The target is the flagellar protein FliJ from an unclassified member of the Rickettsiales, and the binder is a 77-residue minibinder.

Target sequence: MKKNKFDLLLILKKLKKNKSLMSLSKLNEEKTRISAVENTLNEMLKSSDFSENEITSSALMKHASNYKKLLQERLSVSSNRKNYLNSEISENIQQISRINKQKDKIEQKINLIQKDKIELKDKRSEVTTLNKPNV

Starting binder: SSSEEREKEVQEVVALFGMQMFFISIMIKIAVKKAKKSGNDNDEHDRIIKKLLKQFRRFKDEAKKYKKMLDEIEKKS

Modelled complex:
């Protein structure tokens, strides 16, 4: 039983695909975490609109305003990191698509070689039968 | 490493929860004081106090989720 060049190449493409899938899985986990943080910061920001003159003092309003700026700053950091992750995820998805197309072509070559091998074997058996006397 | 960066991020979020709940607690104290000054028939201050208490409880529950996340990160490292 011989392994040909295309069998080895298929194994290498499967390994490369698995590496990209593992990277994609880690990126999606990180994106889920960043999205949760982003949602939490948005909730805090909405709730940080501490009320006007009825509930607050001017000193409390100043501290709340400074806190709101810290929240907005942290939200911007989280949003930028999420955008970066989206770009890396897109690149990994494109890479997996390319590998899948390459695997399909390799598998087609393997199938053609195997089909030709079976046909050649059948032709040899057919010739041998015709040259043998029937009796 | 990336595990240490995730831990620091979660720690910062937990700290922000603390600051948020501190501001809400001050707002509740001010609203209660104003309600006492206006007498016992001030539905607007009671509504504001109930809203702030609901927000406080919600952020407290959310903070517990981030503390669990922090504990899980520390276990894996």
């Amino acid at each position: 039983m011989k392994k040909n060049k295309f069998d080895l190449l298929l194994i290498l493409k499967k390994l490369k695909k698995n590496k990209s899938l593992m990277s994609l899985s880690k990126l999606n986990e990180e994106k889920t975490r960043i999205s949760a943080v982003e949602n939490t910061l948005n909730e805090m920001l909405k709730s940080s609109d501490f009320s006007e003159n009825e509930i607050t003092s001017s000193a409390l309003m100043k501290h709340a305003s400074n806190y709101k700026k810290l929240l907005q700053e942290r939200l911007s950091v989280s949003s930028n990191r999420k955008n970066y992750l989206n770009s890396e995820i897109s690149e990994n998805i494109q890479q997996i698509s390319r590998i899948n197309k390459q695997k399909d072509k390799i598998e087609q070559k393997i199938n053609l070689i195997q089909k030709d091998k079976i046909e050649l074997k059948d032709k040899r058996s057919e010739v041998t039968t015709l040259n043998k006397p029937n009796v | 490493s990336s595990s240490e960066e995730r831990e620091k991020e979660v720690q910062e979020v937990v700290a922000l929860f603390g600051m948020q709940m501190f501001f809400i607690s001050i707002m509740i104290k001010i609203a209660v004081k104003k309600a006492k000054k206006s007498g016992n028939d001030n539905d607007e201050h009671d509504r504001i106090i109930k809203k702030l208490l609901k927000q406080f409880r919600r952020f407290k529950d959310e903070a517990k989720k981030y503390k669990k996340m922090l504990d899980e990160i520390e276990k894996k490292s």

The site spans two helical stretches of FliJ, roughly Glu30 to Ser48 and Leu60 to Arg81, and the loop between them. The binder faces it with two helices of its own. Nothing here is measured: structures and effects on binding are all computed. Each design mutates the baseline, the best binder so far.

Q: On the binder's first helix, Glu9 sits near the target's like-charged Glu30, and Phe23 packs against target Phe50, Leu60, His63, Ala64 and Tyr67. How does predicted affinity change with E9R and F23Y?

A: It falls sharply, with no reliable pose. The added hydroxyl may suit that largely nonpolar patch poorly, or Arg9 may be repelled by nearby target arginines.

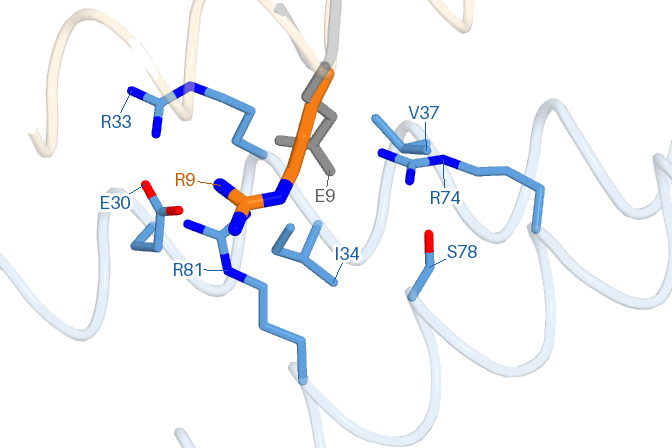
E9R overlaid on the baseline pose near target Glu30, Arg33 and Arg74, with the old side chain gray, the new one orange and target residues blue. Here and below, any dashes link polar atoms that lie close in one sampled model; the text goes by what most predictions agree on, which may be fewer bonds.

Q: On the second helix, Phe59 touches target Glu43, Met44 and Ser47, while Tyr66 hydrogen-bonds to target Thr40 and the backbone of Ala36 and Val37. Do F59L and Y66G raise, lower or preserve binding?

A: They lower predicted binding steeply, and the binder finds no definite position. Glycine gives up the tyrosine's bonds and may weaken the helix, though Leu59 could contribute.

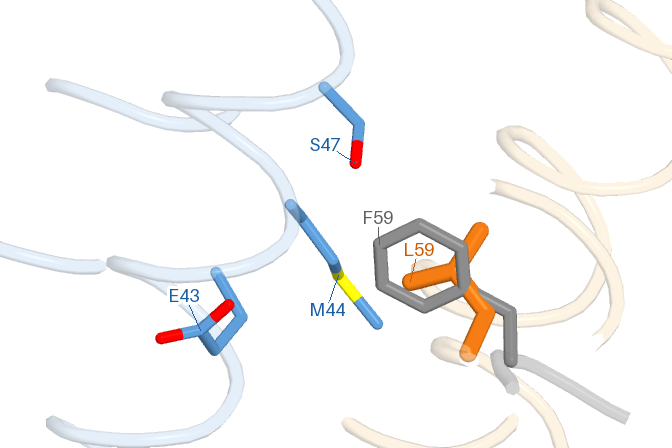
F59L beside target Glu43, Met44 and Ser47.

Q: Binder Val13 grazes target Val37, Thr40 and Met44, and binder Gln55 grazes target Ser47. Do V13I and Q55V leave binding better or worse?

A: Worse, by prediction. Ile13 packs against target Val37 and Val55 stays marginal, but binder Ile30 and Ile48 lose target Ile55, and binder Tyr66 stops packing on Thr40. Those losses may outweigh the local gain.

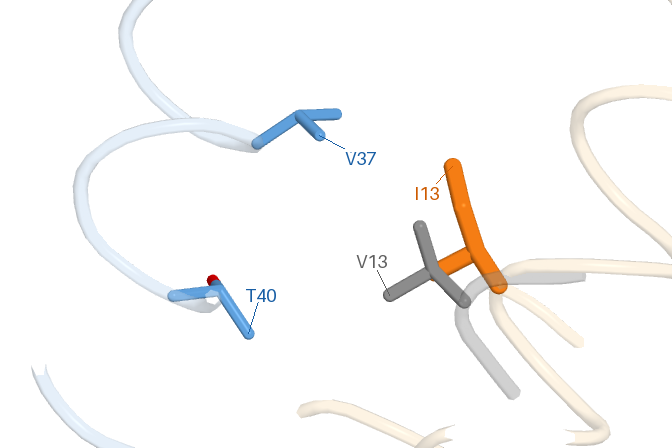
V13I beside target Val37 and Thr40.

Q: Binder Gln20 hydrogen-bonds to target Tyr67 and the Met44 backbone, a turn from Phe23 in its nonpolar patch. Should Q20F and F23W go into affinity maturation?

A: They are optional, as predicted binding is about equal. Phe20 trades hydrogen bonds for packing on target Ser47 and Tyr67, while Trp23 keeps only His63 and Ala64. New contacts elsewhere, including binder Glu62 bonding to target Thr40, may compensate.

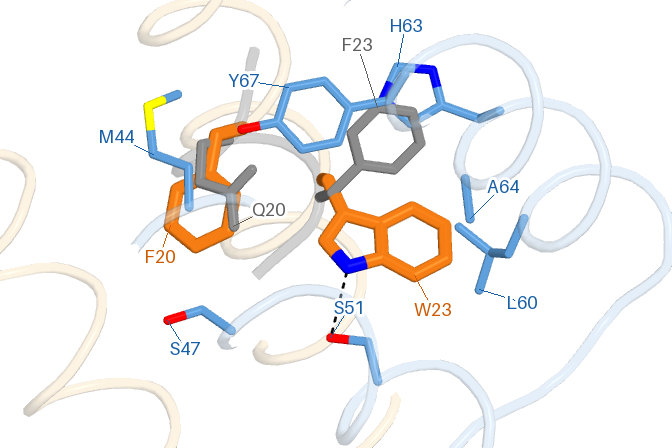
Q20F and F23W among target Met44, Ser47, His63, Ala64 and Tyr67.

Q: Binder Glu9 neighbors target Glu30, Ile26 rests on target Leu60, and Phe59 lies against target Met44. What do E9A, I26V and F59Q do to affinity?

A: They lower predicted affinity, and the pose is uncertain. Lost nonpolar surface could matter, but no single mutation can be blamed.

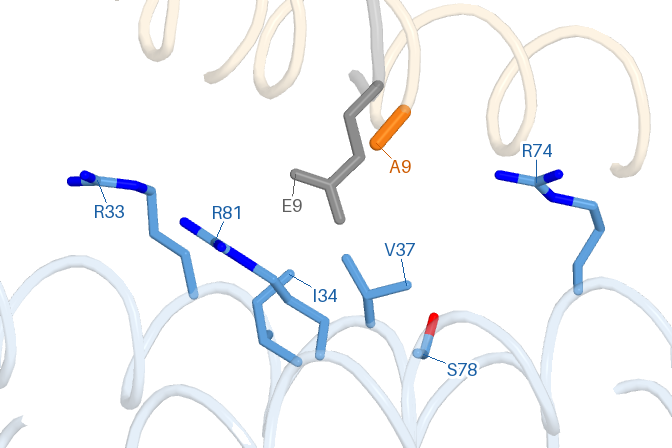
E9A near target Arg33, Val37 and Arg74.

Q: Binder Met19 and Phe23 both contact target Tyr67, with Glu9 further along near target Glu30. Which way does binding move with E9L, M19I and F23L?

A: The prediction stays flat. Leu9 reaches target Val37, Ile19 keeps Tyr67, and Leu23 holds Phe50, His63 and Tyr67. Position 23 apparently does not require an aromatic ring.

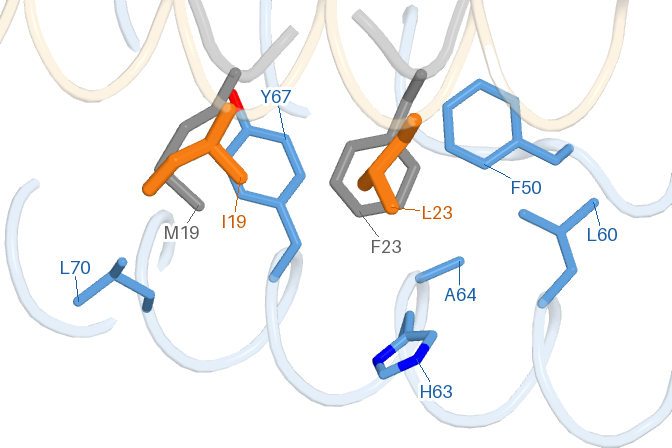
F23L and M19I near target Phe50, His63 and Tyr67.

Q: Binder Ile26 leans on target Leu60, and Phe59 on target Glu43, Met44 and Ser47. How does predicted affinity respond to I26A and F59I?

A: It rises, and both mutations enter the baseline. Ala26 only brushes target Leu60, and Ile59 has no consistent partner. Less bulk might help the helices settle, but the contacts do not explain the gain.

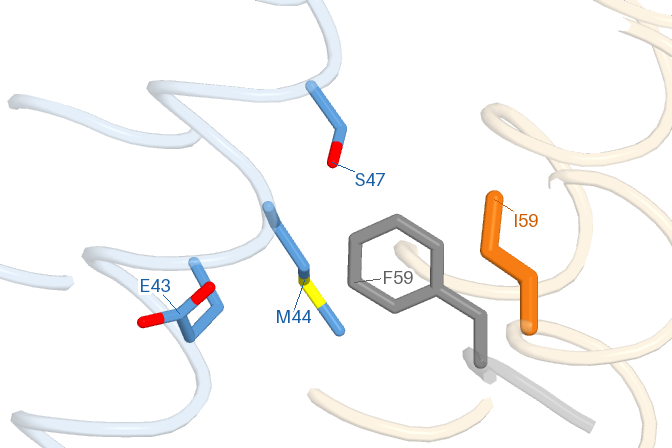
F59I beside target Glu43, Met44 and Ser47.

Q: Binder Leu16 nestles among target Met44, Tyr67, Leu71 and Arg74. Phe23 also meets Tyr67, and Ile48 touches target Ile55. Do L16K, F23Y and I48A raise, lower or preserve binding?

A: Predicted binding drops heavily, leaving no trustworthy pose. Lysine plausibly buries a charge beside target Arg74, although Tyr23 and the shortened residue 48 are also suspects.

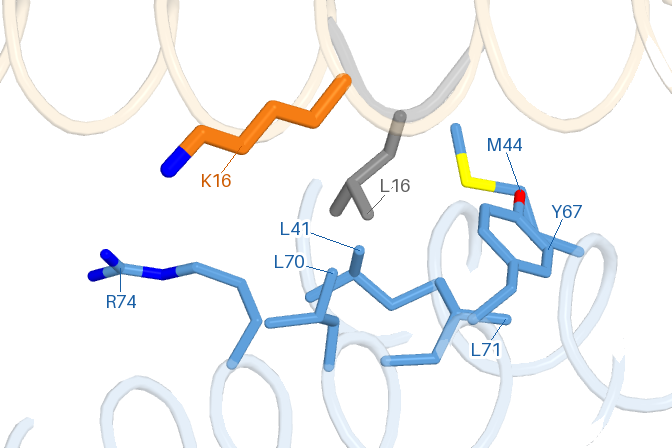
L16K overlaid on the baseline pose among target Met44, Tyr67, Leu71 and Arg74.

Q: Binder Leu16 also hydrogen-bonds through its backbone to target Tyr67, and Tyr66 bonds to target Thr40. Is binding better or worse with L16P and Y66M?

A: Much worse in the prediction, with no clear placement. Proline probably distorts the first helix, and methionine lacks the tyrosine's hydroxyl.

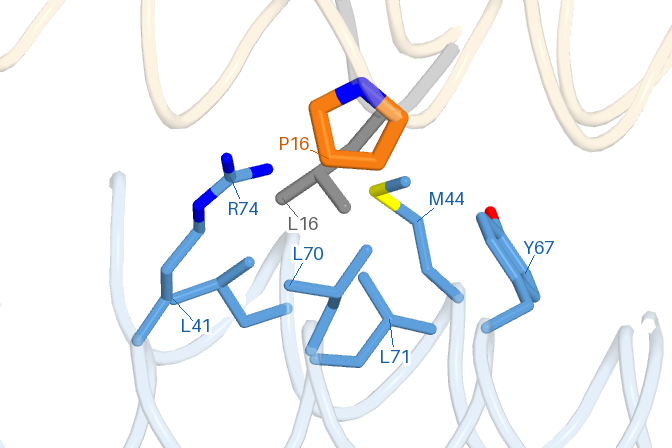
L16P near target Met44, Tyr67 and Leu71.

Q: Binder Ala31 skims Ile55 in the target's loop, and binder Ile48 packs against it. Should A31L and I48K go forward?

A: No, they are predicted to undermine binding. The pose shifts, with Lys48 still on target Ile55 and Leu31 making no lasting contact. Added bulk or charge may upset the fit around the loop.

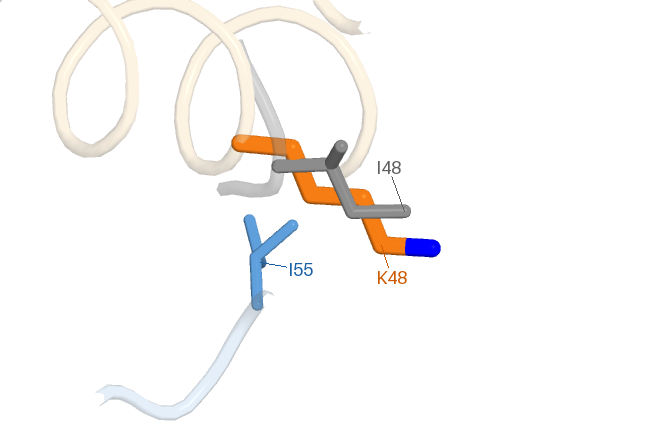
I48K beside target Ile55, with the old binder overlaid on this design's pose.

Q: In this baseline, binder Glu9 touches target Val37, and Ile30 touches target Ile55. What do E9K and I30L do to affinity?

A: They cut predicted affinity severely, and no dependable pose emerges. Lys9, like Arg9 earlier, would put positive charge near target arginines, while leucine's different branching may fit the loop poorly.

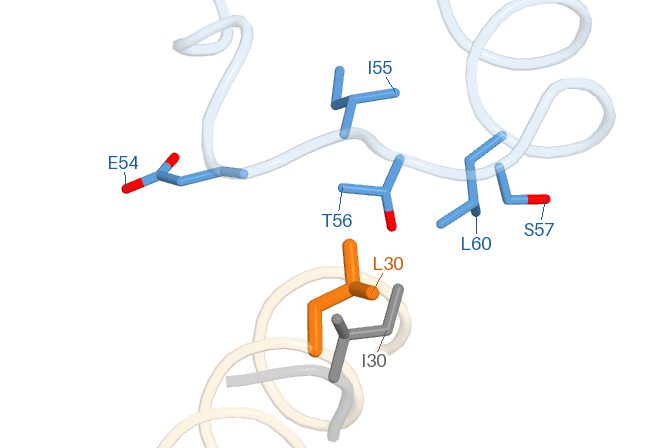
I30L near target Ile55, Thr56 and Leu60.

Q: Ser1, at the binder's tip, hardly reaches target Arg81, while Glu9 rests on target Val37. Which way does binding move with S1N and E9M?

A: Downward, in the prediction. Asn1 has no stable contact, and Met9 packs on target Ile34 and Val37. Losing the negative charge might hurt, but the design carrying Leu9 held level, so the cause is unclear.

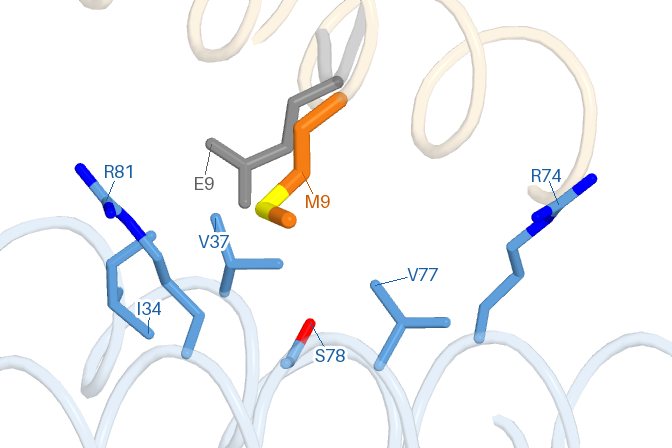
E9M near target Ile34, Val37 and Arg74.

Q: Binder Leu16 and Phe23 flank target Tyr67, with Leu16 also touching Met44, Leu71 and Arg74. What happens to predicted affinity with L16A and F23I?

A: It falls. Ile23 covers the phenylalanine's whole patch, whereas Ala16 retains only target Met44. The gap at position 16 is the likelier cause.

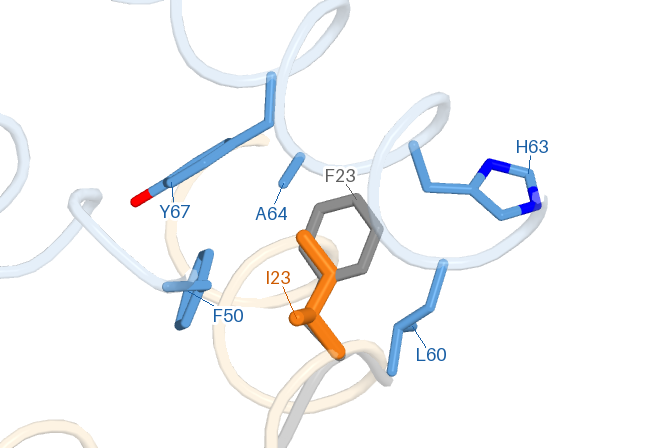
F23I among target Phe50, Leu60, His63, Ala64 and Tyr67.

Q: Binder Glu9 meets target Val37, Ile30 meets target Ile55, and Arg58 lightly touches target Ser47. Do E9Y, I30L and R58Q raise, lower or preserve binding?

A: They lower predicted binding greatly, without a settled pose. Both designs with Leu30 fare this way, but both also replace Glu9, so the effects cannot be separated.

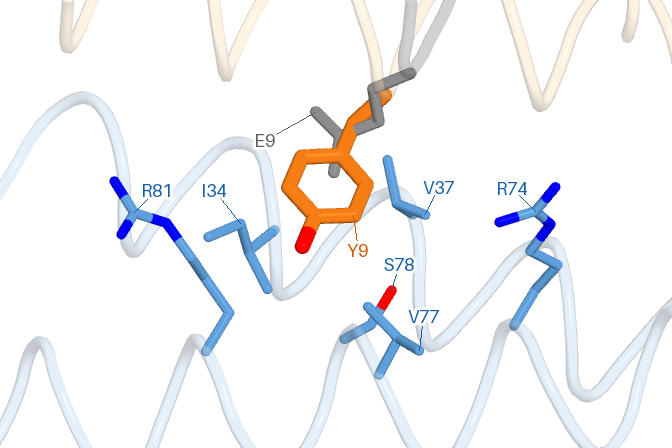
E9Y near target Ile34, Val37 and Arg74.

Q: Binder Met19 lies against target Tyr67 and Leu70, and Arg58 is at the fringe near target Ser47. Do M19V and R58L leave binding better or worse?

A: Far worse, as modelled, with the position unresolved. Valine may be too short where isoleucine was tolerated, or Arg58 may matter more than its faint contact suggests.

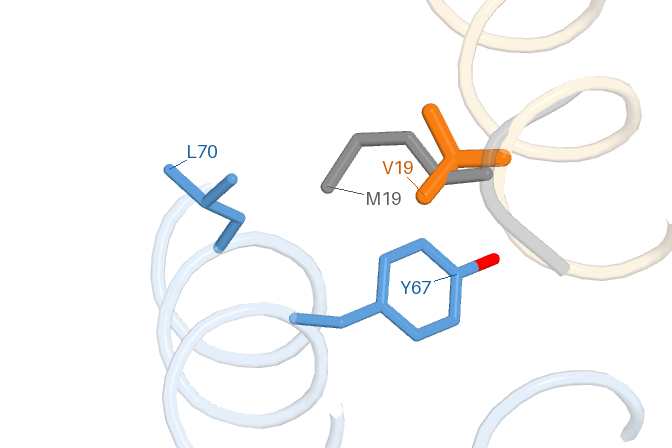
M19V beside target Tyr67 and Leu70.

Q: Binder Met19 contacts target Tyr67 and Leu70, and Met27 contacts target Phe50. Should M19I and M27F go into affinity maturation?

A: They are optional, since predicted binding seems unaffected. Phe27 spreads across target Phe50, Leu60, Met61 and Ala64, but Ile19 loses Leu70 and binder Leu16 stops packing on Tyr67. Gains and losses may cancel.

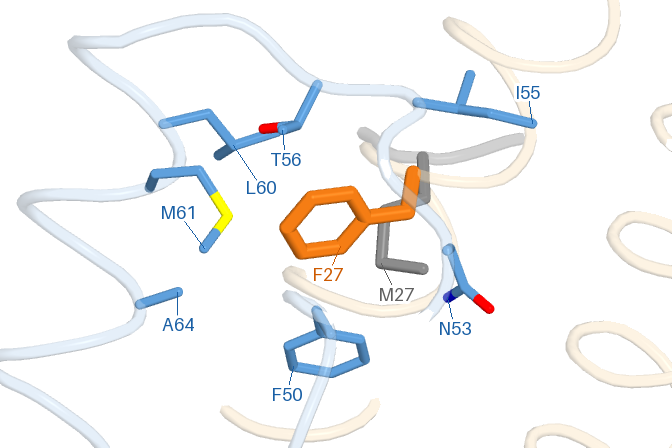
M27F among target Phe50, Leu60, Met61 and Ala64.

Q: Binder Glu5 just reaches target Arg81, Met27 touches target Phe50, and Ile73, late in the second helix, has no regular partner. What do E5R, M27F and I73E do to affinity?

A: They raise predicted affinity, and all three join the baseline. Phe27 again fills its nonpolar patch, Glu73 forms a salt bridge with target Arg33, and Arg5 packs against target Arg81 despite their like charges. The ring and salt bridge are plausible contributors, though neither is isolated.

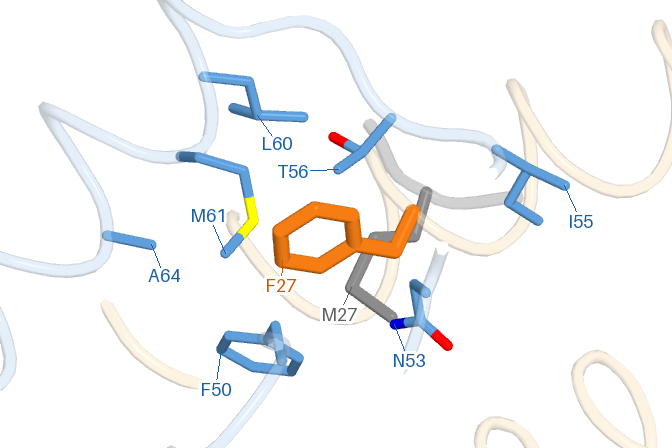
M27F near target Phe50, Ile55, Leu60 and Met61.

Q: Binder Phe23 packs against target Phe50, Leu60, His63, Ala64 and Tyr67, and Gln55 against target Ser47. Which way does binding move with F23L and Q55K?

A: Upward, by prediction, and both are kept. Leu23 retains all those partners except Leu60, and Lys55 hydrogen-bonds to the backbone of target Ser47 and Asp49. Leu23 appeared earlier in a neutral design, so the lysine may be the difference, although the background has changed too.

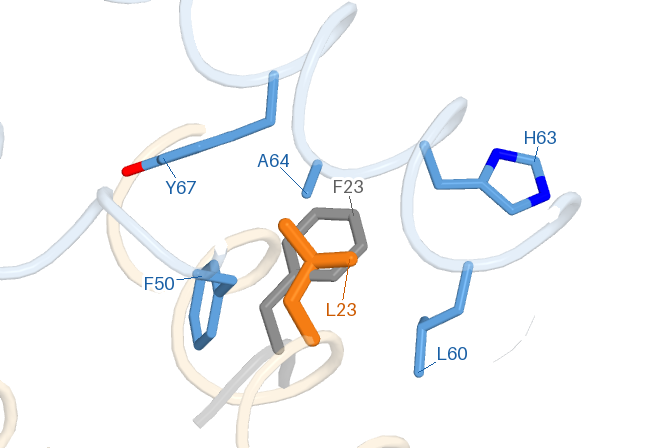
F23L among target Phe50, His63, Ala64 and Tyr67.

This last design is the best overall. It carries E5R, F23L, I26A, M27F, Q55K, F59I and I73E, has a confidently modelled interface, and is predicted to bind far better than the start.

Final binder: SSSERREKEVQEVVALFGMQMFLISAFIKIAVKKAKKSGNDNDEHDRIIKKLLKKFRRIKDEAKKYKKMLDEEEKKS

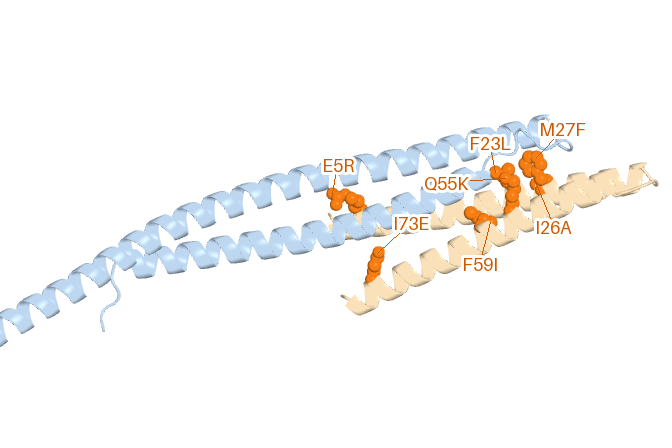
The final complex, with the target pale blue, the binder pale orange and side chains that differ from the start as orange spheres.

So what does this target want? The predictions favor a nonpolar face on the binder's first helix: Leu16 against target Tyr67 and Leu71, Phe17 on Thr40 and Met44, Met19 on Tyr67 and Leu70, and Leu23 and Phe27 around Phe50. Binder Ile30 and Ile48 hold target Ile55, while smaller side chains serve at 26 and 59.

Polar groups complete the favored interface. Binder Gln20 bonds to target Tyr67, and Lys55 to the backbone at the start of the target's loop. Binder Glu9 and Glu73 pair with target Arg33, Glu12 with Arg74, and Arg6 with Glu30.

The predictions disfavor designs that replace Leu16, Arg58 or Tyr66, put a positive charge at 9 or tyrosine at 23, or alter Ile30 or Ile48. Every mutation arrived with at least one other, so these preferences remain inferences from combinations.